Biochemist: This site mixes charges such as K13, D55, K56 and R58 with polar loops and nonpolar side chains such as F51 and V57. How does a nanobody cover the greasy parts without stranding a charge? The target is bacterial small ribosomal subunit protein uS17: MPKRILTGEVVSKSGSKTVKVKVTRRVPHPKYKKIVTLTKNYAAHDEKNQFNVGDKVRIQECRPLSATKRWEVLTAA

The starting nanobody is: QVQLVESGGGLVQAGGSLRLSCAASGFTEEIWQMAWYRQAPGKEREWVAAISMSGGSTKYADSVKGRFTISRDNAKNTVYLQMNSLKPEDTAVYYCYVYTERDYWGQGTQVTVSA

Folding the sequences together gives this model.
């Protein structure tokens, strides 16, 4: 299975090596036939502490690093 | 046409200094971060330093903190790596990296630090 990649903005840092990434998508409202903006925050692992609040970042789905952390920042290998 | 042009590598004595440059041109997408990586013979490529395009904040690998400084020229999409107090262990090919929705790599510039 291909791992999903999302693009978003770091909105906070919490704990050691974790960033909260706000991902925005635009979807049609099922009832009103207009485009709405939806946001979701993802906890992603930043092993090397390479990102700060306000940075745009790619995150990739990964095997669970903890009970709640299933994403990691995607940078150069 | 995307281009990354690295320069400034060379041979230097331990304790010396070098300044690397990377000029980025031809990008049609927003650049989020520029960084330097390095690879010594027989080792994996490692991250060295990065600078955010959205506020100029900098980050460094522990092995280079206090010795290396990354900076940028806002007008030119150019980043610099000032390398001071060089050690033989800093010998590597240094790569410019541009972080956007995609990955972009320079061709590398050799830095050799003699004892």
């Amino acid at each position: 299975m291909p791992k999903r990649i999302l693009t978003g903005e770091v909105v906070s840092k919490s704990g050691s090596k974790t960033v909260k990434v706000k991902v925005t998508r635009r979807v049609p409202h099922p009832k009103y036939k207009k485009i709405v903006t939806l946001t979701k925050n993802y906890a992603a692992h930043d092993e090397k502490n390479q990102f700060n609040v306000g940075d745009k970042v790619r995150i990739q789905e990964c095997r669970p690093l903890s009970a709640t952390k299933r994403w990691e920042v995607l940078t150069a290998a | 046409q995307v281009q990354l042009v690295e320069s400034g590598g060379g041979l230097v004595q331990a304790g010396g200094s070098l300044r690397l440059s990377c000029a980025a041109s031809g990008f049609t997408e927003e650049i989020w971060q520029m960084a330097w990586y390095r690879q010594a013979p027989g080792k994996e490529r490692e991250w060295v330093a990065a600078i955010s395009m959205s506020g100029g904040s900098t980050k460094y690998a522990d092995s280079v903190k206090g010795r290396f400084t990354i900076s940028r020229d806002n007008a030119k999409n150019t980043v610099y790596l000032q390398m001071n107090s060089l050690k033989p262990e800093d010998t590597a090919v240094y790569y410019c990296y541009v972080y956007t929705e995609r990955d972009y790599w320079g061709q590398g510039t050799q830095v050799t630090v003699s004892a």

Structural biologist: Every structure and every effect on binding here is computed by a prediction model, not measured. Numbering runs sequentially along each chain, not by an antibody scheme. Substitutions are always in the binder, and each variant is built on and compared with the incumbent, the best design so far.

Biochemist: Take Y99N, E101S and R102I together, in CDR3. Y99 lies against target F51, V57, R58 and T75 and hydrogen-bonds to the backbone of R58 and L74. E101 bonds to R58 through its backbone, and R102 grazes R58.

Structural biologist: The variant ranks far worse, and the model cannot place it reliably. Losing the tyrosine ring is a plausible cause, but the substitutions are not separated.

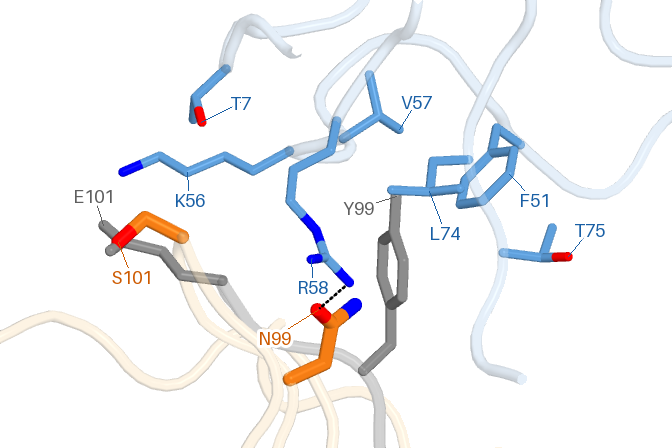
Y99N and E101S near target F51, V57, R58 and L74, with old side chains gray, new ones orange and target residues blue. In every panel, a dashed line is a polar contact in that particular model; a bond that most other predictions lack is treated as absent in the text.

Biochemist: What about W32Q in CDR1? The tryptophan covers target T7, K56, V57 and R58.

Structural biologist: Computed binding goes down sharply, leaving no trustworthy arrangement. Glutamine probably cannot replace a broad ring against the valine and the hydrocarbon stems of lysine and arginine.

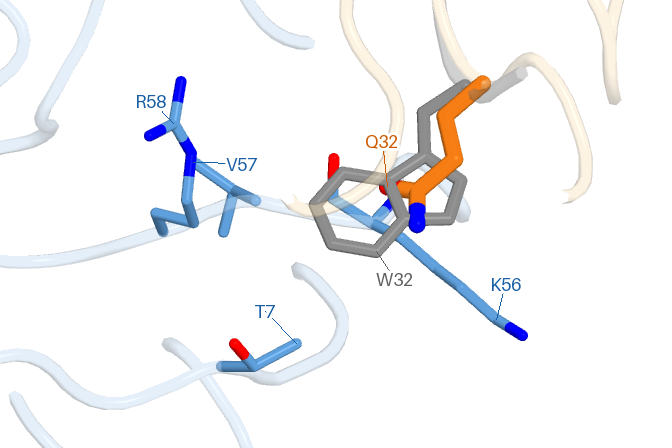
W32Q laid onto the earlier pose, with target T7, K56, V57 and R58.

Biochemist: And G55S in CDR2, where the glycine has no steady partner?

Structural biologist: It ranks about the same, so the starting design stays. The serine only brushes target D55, apparently too lightly to matter.

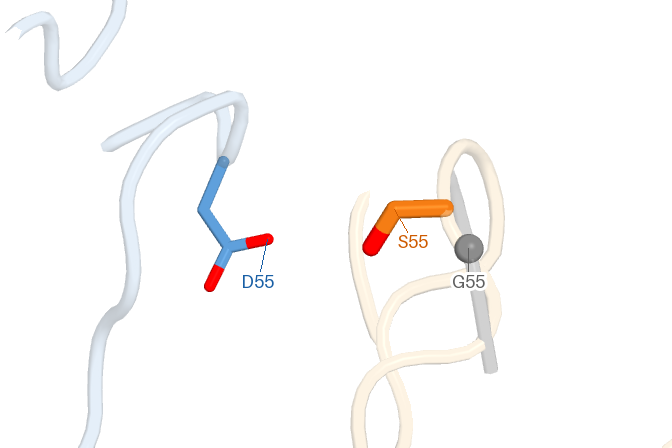
G55S beside target D55.

Biochemist: Binder S52, also in CDR2, hydrogen-bonds to target D55. What does S52T do?

Structural biologist: Computed binding is essentially unchanged, and the serine is kept. Threonine makes only glancing contact with D55, while binder W47 loses its contact with Q50 and binder K59 its bond to N52. Those losses hardly register.

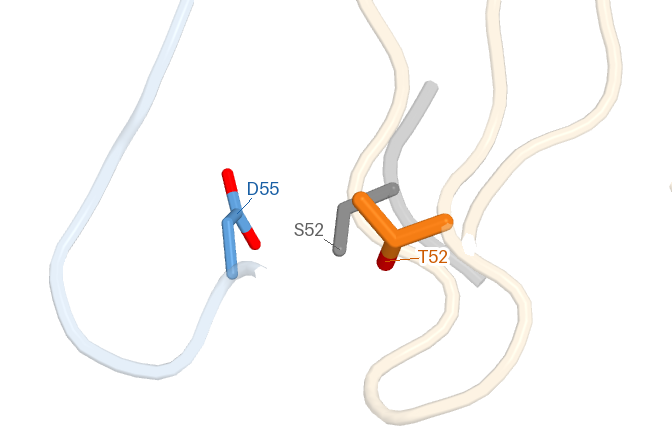
S52T beside target D55.

Biochemist: Now S52D, Y97N and Y99F. S52 has that bond to target D55, Y97 in CDR3 rests against A76, and Y99 has its ring contacts and backbone partners.

Structural biologist: This one is far less likely to bind, by the model, which finds no dependable pose. Aspartate could repel target D55, asparagine offers A76 less surface, and phenylalanine lacks the hydroxyl for hydrogen bonding. Any of these could contribute.

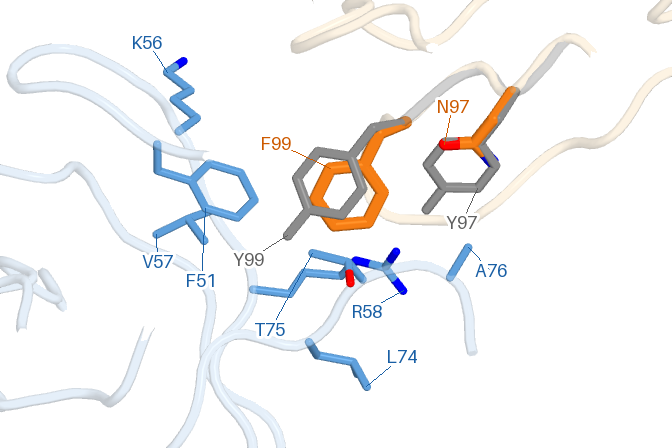
Y99F and Y97N laid onto the earlier pose, with target F51, R58, L74 and A76.

Biochemist: K59S, in CDR2? The lysine touches target Q50 and N52, hydrogen-bonds to N52, and sits close to K13.

Structural biologist: It ranks better and becomes the incumbent. Serine stays against Q50 and bonds to its backbone. Binder Q33 gains a bond to Q50 and contact with F51, and binder S57 settles against N52. Removing a positive charge beside target K13 probably helps, and the shorter side chain may let its neighbours approach.

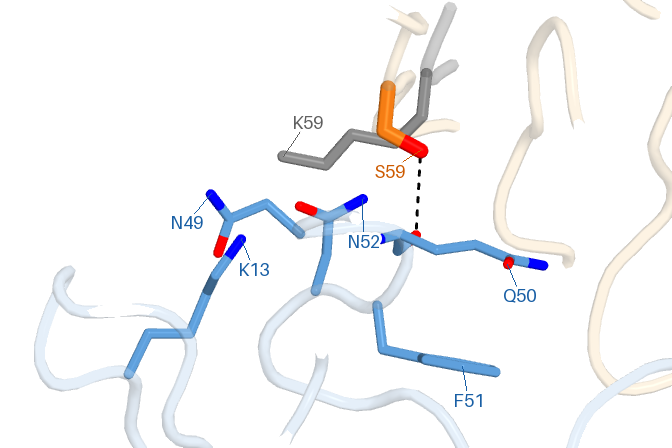
K59S with target K13, Q50 and N52.

Biochemist: With S59 in place, how does W32Y fare? The tryptophan's partners are target T7, K56, V57 and R58.

Structural biologist: Computed binding holds level, and tryptophan stays. Tyrosine reaches only T7 and K56, but binder E101 now touches and hydrogen-bonds to T7, perhaps compensating. Set beside glutamine, this suggests that an aromatic ring is what matters here.

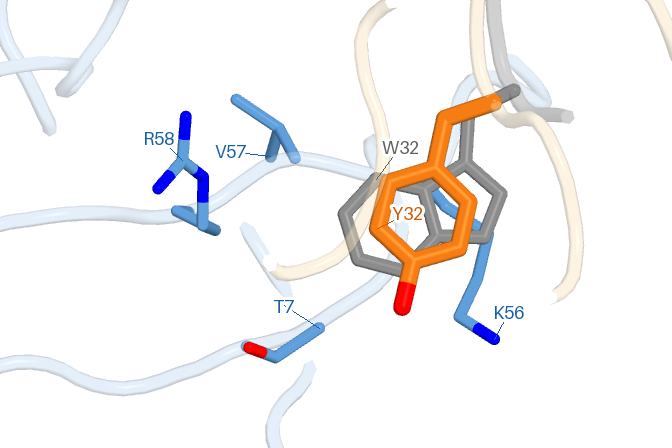
W32Y with target T7, K56, V57 and R58.

Biochemist: Does S52T behave differently on this incumbent? The serine's partner is still target D55.

Structural biologist: It ranks about level and is not kept. Threonine both bonds to D55 and lies against it, while binder Q33 bonds to D55 and binder Y37 to T75. Extra contacts evidently need not raise the ranking.

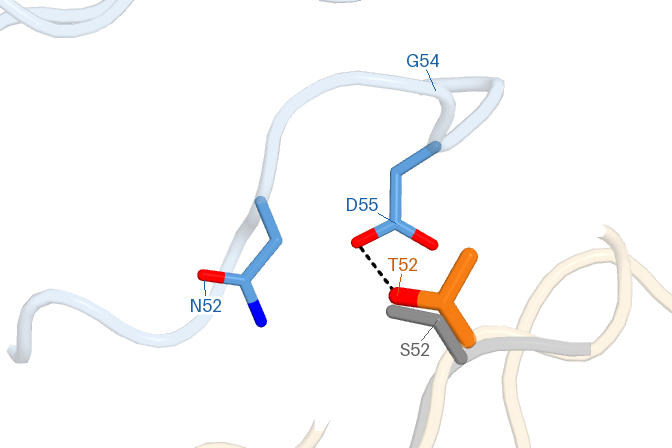
S52T with target N52, G54 and D55.

Biochemist: And G55S on the same background, again replacing a glycine without steady contacts?

Structural biologist: By the model, it is about as likely to bind, so the incumbent stands. Serine skims target D55, and binder Q33 loses its bond to the Q50 backbone. The hydroxyl seems to find no firm partner.

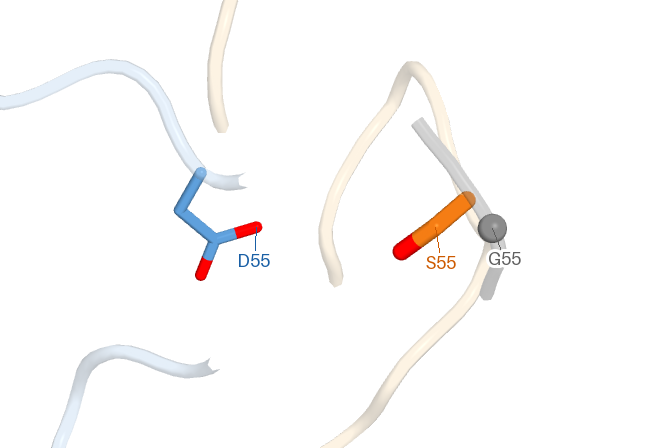
G55S next to target D55.

Biochemist: Suppose G55S comes with S57W and R102Y. The glycine has no regular contact, S57 in CDR2 lies against target N52, and R102 just reaches R58.

Structural biologist: Computed binding goes up, and all three are carried forward. W57 spreads over target Q50, F51 and N52 and bonds to the N49 backbone. S55 now hydrogen-bonds to target D55, while Y102 remains marginal. Binder Y97 gains a bond to the A76 backbone and Y99 gains contact with T75, though S59 loses its bond to Q50. Since G55S alone was neutral, the broad tryptophan is an attractive explanation, but it is never tried by itself.

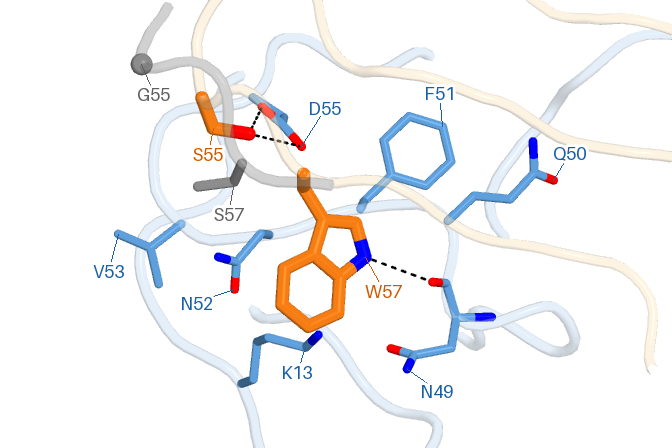
S57W and G55S with target N49, Q50, F51, N52 and D55.

Biochemist: Then S55D, replacing the serine that bonds to target D55?

Structural biologist: The variant ranks far worse, with no credible placement. Glycine and serine are both tolerated here, so the likely trouble is a carboxylate facing the target's own carboxylate.

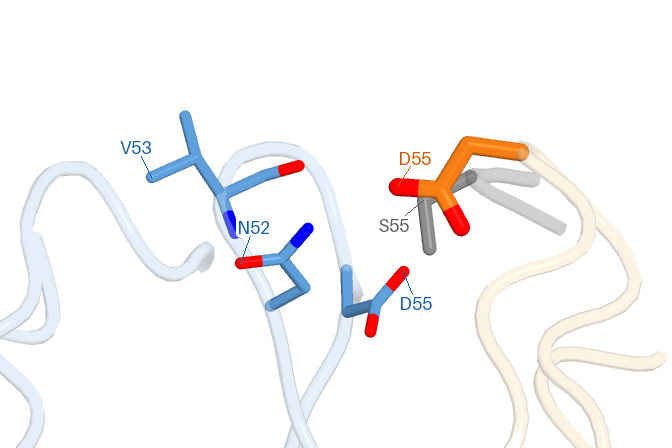
S55D laid onto the earlier pose, with target N52, V53 and D55.

Biochemist: What of Y99W? The tyrosine nestles among target F51, V57, R58, L74 and T75, bonding to the backbone of R58 and L74.

Structural biologist: Computed binding drops steeply, and the model settles on no reliable complex. Aromatic character alone is not enough here. The larger ring probably fits poorly and cannot reproduce tyrosine's hydrogen bonds.

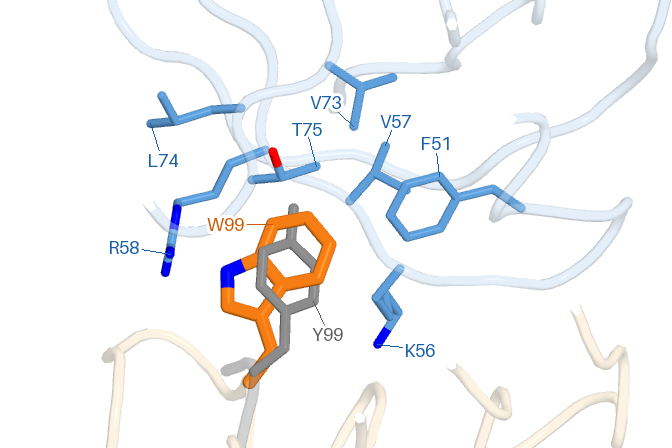
Y99W with target F51, V57, R58, L74 and T75.

Biochemist: How does S52T do alongside S55 and W57? The serine again bonds to target D55.

Structural biologist: This time the design is more likely to bind, by the model, and becomes the incumbent. Threonine keeps the bond and presses against both D55 and F51. Binder S55 adds a backbone bond to target D55 and Y97 bonds to R58, while W32 loses R58 and Q33 loses the Q50 backbone. The extra methyl may pay off only once the remodelled loop brings it against F51, which would fit its earlier neutral results.

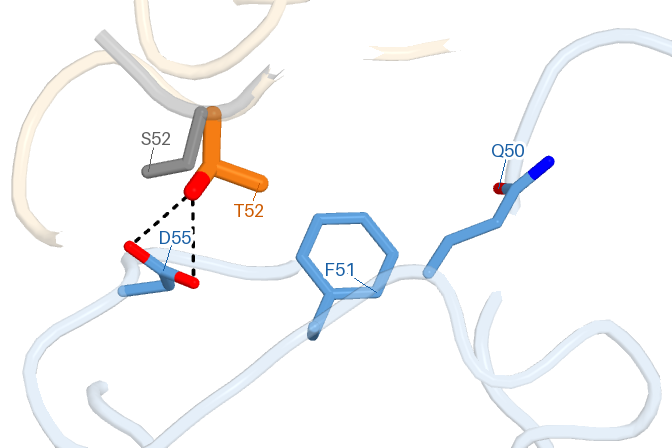
S52T with target Q50, F51 and D55.

Biochemist: Next, T100Y in CDR3. The threonine bonds to target R58 through its backbone.

Structural biologist: It ranks worse. The backbone bond survives, but the ring finds no partner. Binder W32 regains R58 yet loses V57, the salt bridge from binder E30 to K56 disappears, and Y97 loses its bond to R58. The added bulk may disturb neighbouring loops.

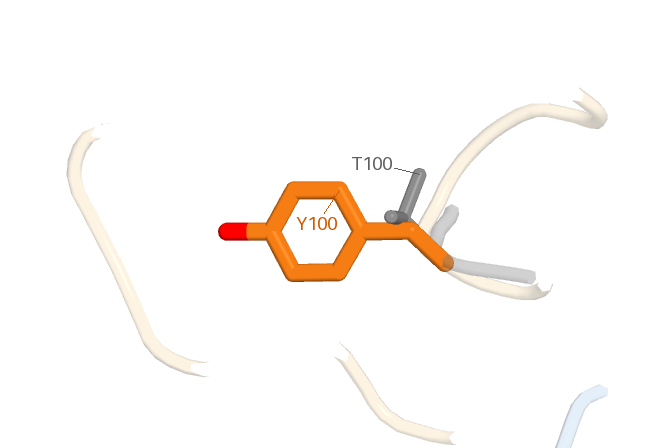
T100Y, with no target residue near enough to be drawn.

Biochemist: And S54A in CDR2, where the serine bonds to the backbone of target G54?

Structural biologist: Computed binding hardly moves, and serine is retained. Alanine only lightly touches target G54 and D55, so that hydrogen bond appears dispensable.

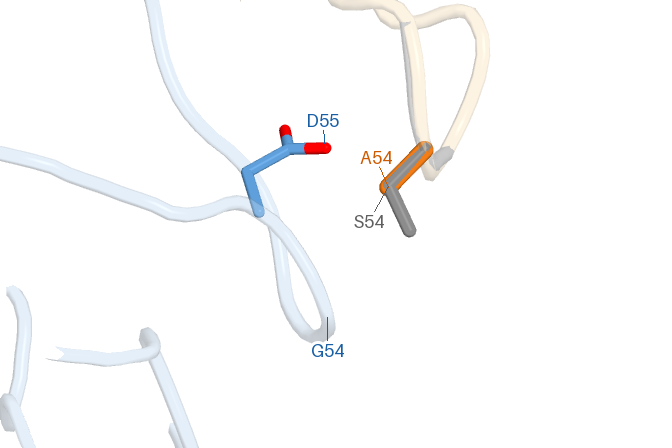
S54A with target G54 and D55.

Biochemist: Consider W32Y, Q33R and M53A. W32 covers target T7, K56 and V57, its CDR1 neighbour Q33 grazes Q50 and F51, and M53 in CDR2 has no consistent partner.

Structural biologist: By the model, this variant is less likely to bind. Y32 keeps T7 and K56 but not V57, R33 bonds to Q50 and contacts F51, and A53 stays uninvolved. Binder E101 picks up T7, and Y97 loses its bond to R58. W32Y was neutral on an earlier background, so the other substitutions may be responsible, but the contacts do not settle it.

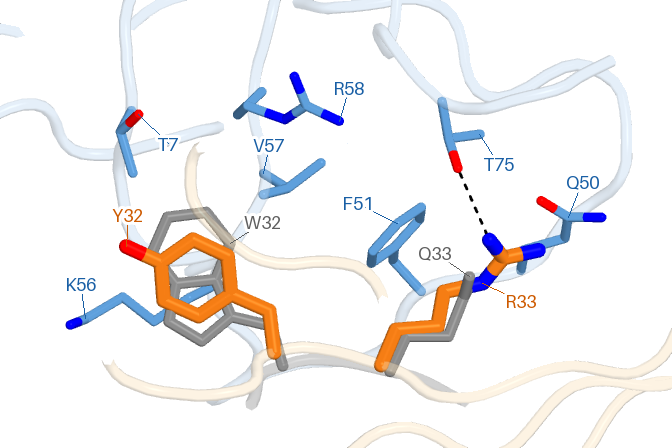
W32Y and Q33R with target T7, Q50, F51, K56 and V57.

Biochemist: What about T52K, W57H and D103W? T52 touches target F51 and bonds to D55, W57 spans the loop from N49 to N52, and D103 in CDR3 forms a salt bridge with R58.

Structural biologist: Computed binding goes down a long way, and no convincing pose emerges. Lysine may be too long despite the nearby acid, histidine covers less surface, and tryptophan cannot form the salt bridge. Their individual costs are unknown.

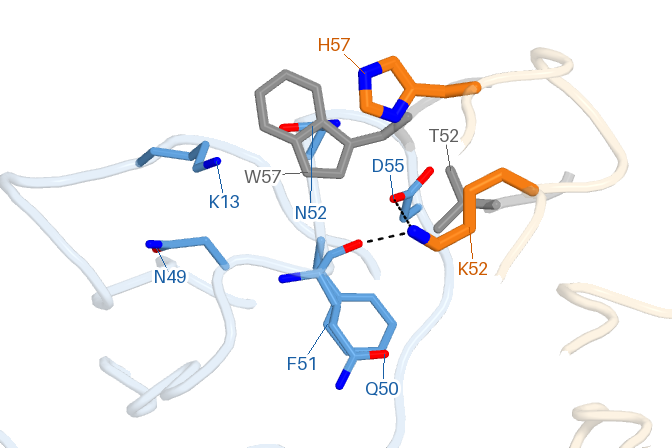
T52K and W57H with target N49, Q50, F51, N52 and D55.

Biochemist: So which design comes out best overall?

Structural biologist: The one carrying S52T, G55S, S57W, K59S and R102Y. It ranks far better than the start, and its predicted interface is confident. Its sequence is: QVQLVESGGGLVQAGGSLRLSCAASGFTEEIWQMAWYRQAPGKEREWVAAITMSSGWTSYADSVKGRFTISRDNAKNTVYLQMNSLKPEDTAVYYCYVYTEYDYWGQGTQVTVSA

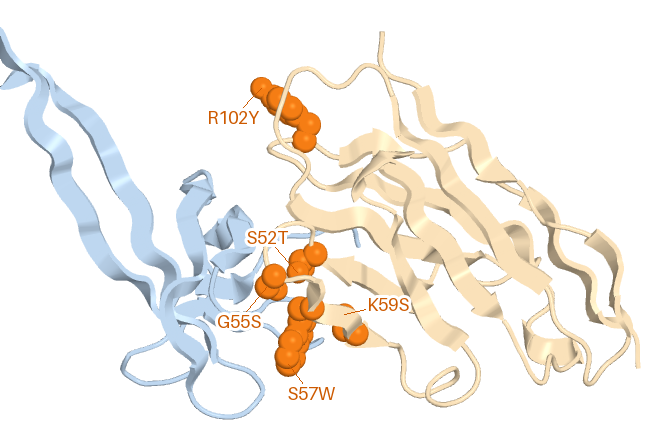
The final complex, target pale blue and binder pale orange, with side chains that differ from the start as orange spheres.

Biochemist: What does this target want from a binder?

Structural biologist: The predictions favor aromatic cover with well-placed hydrogen bonds. Binder position 99 suits tyrosine, whose ring meets target F51 and V57 while it bonds to the backbone of R58 and L74. Position 32 suits tryptophan or tyrosine over T7 and K56. Tryptophan at 57 covers the loop from N49 to N52, though its benefit is seen only in combination.

Around these, they favor small neutral side chains: threonine at 52 and serine at 55 facing target D55, and serine at 59 near K13. Position 54 tolerates alanine. The best design also keeps salt bridges from binder E30 to K56 and D103 to R58, with binder Y37, Y97 and W105 around A76, although none of these is tested alone.

The things to avoid, by the model, are like charges facing target D55 or K13, glutamine in place of the ring at 32, and extra bulk at 99 or 100.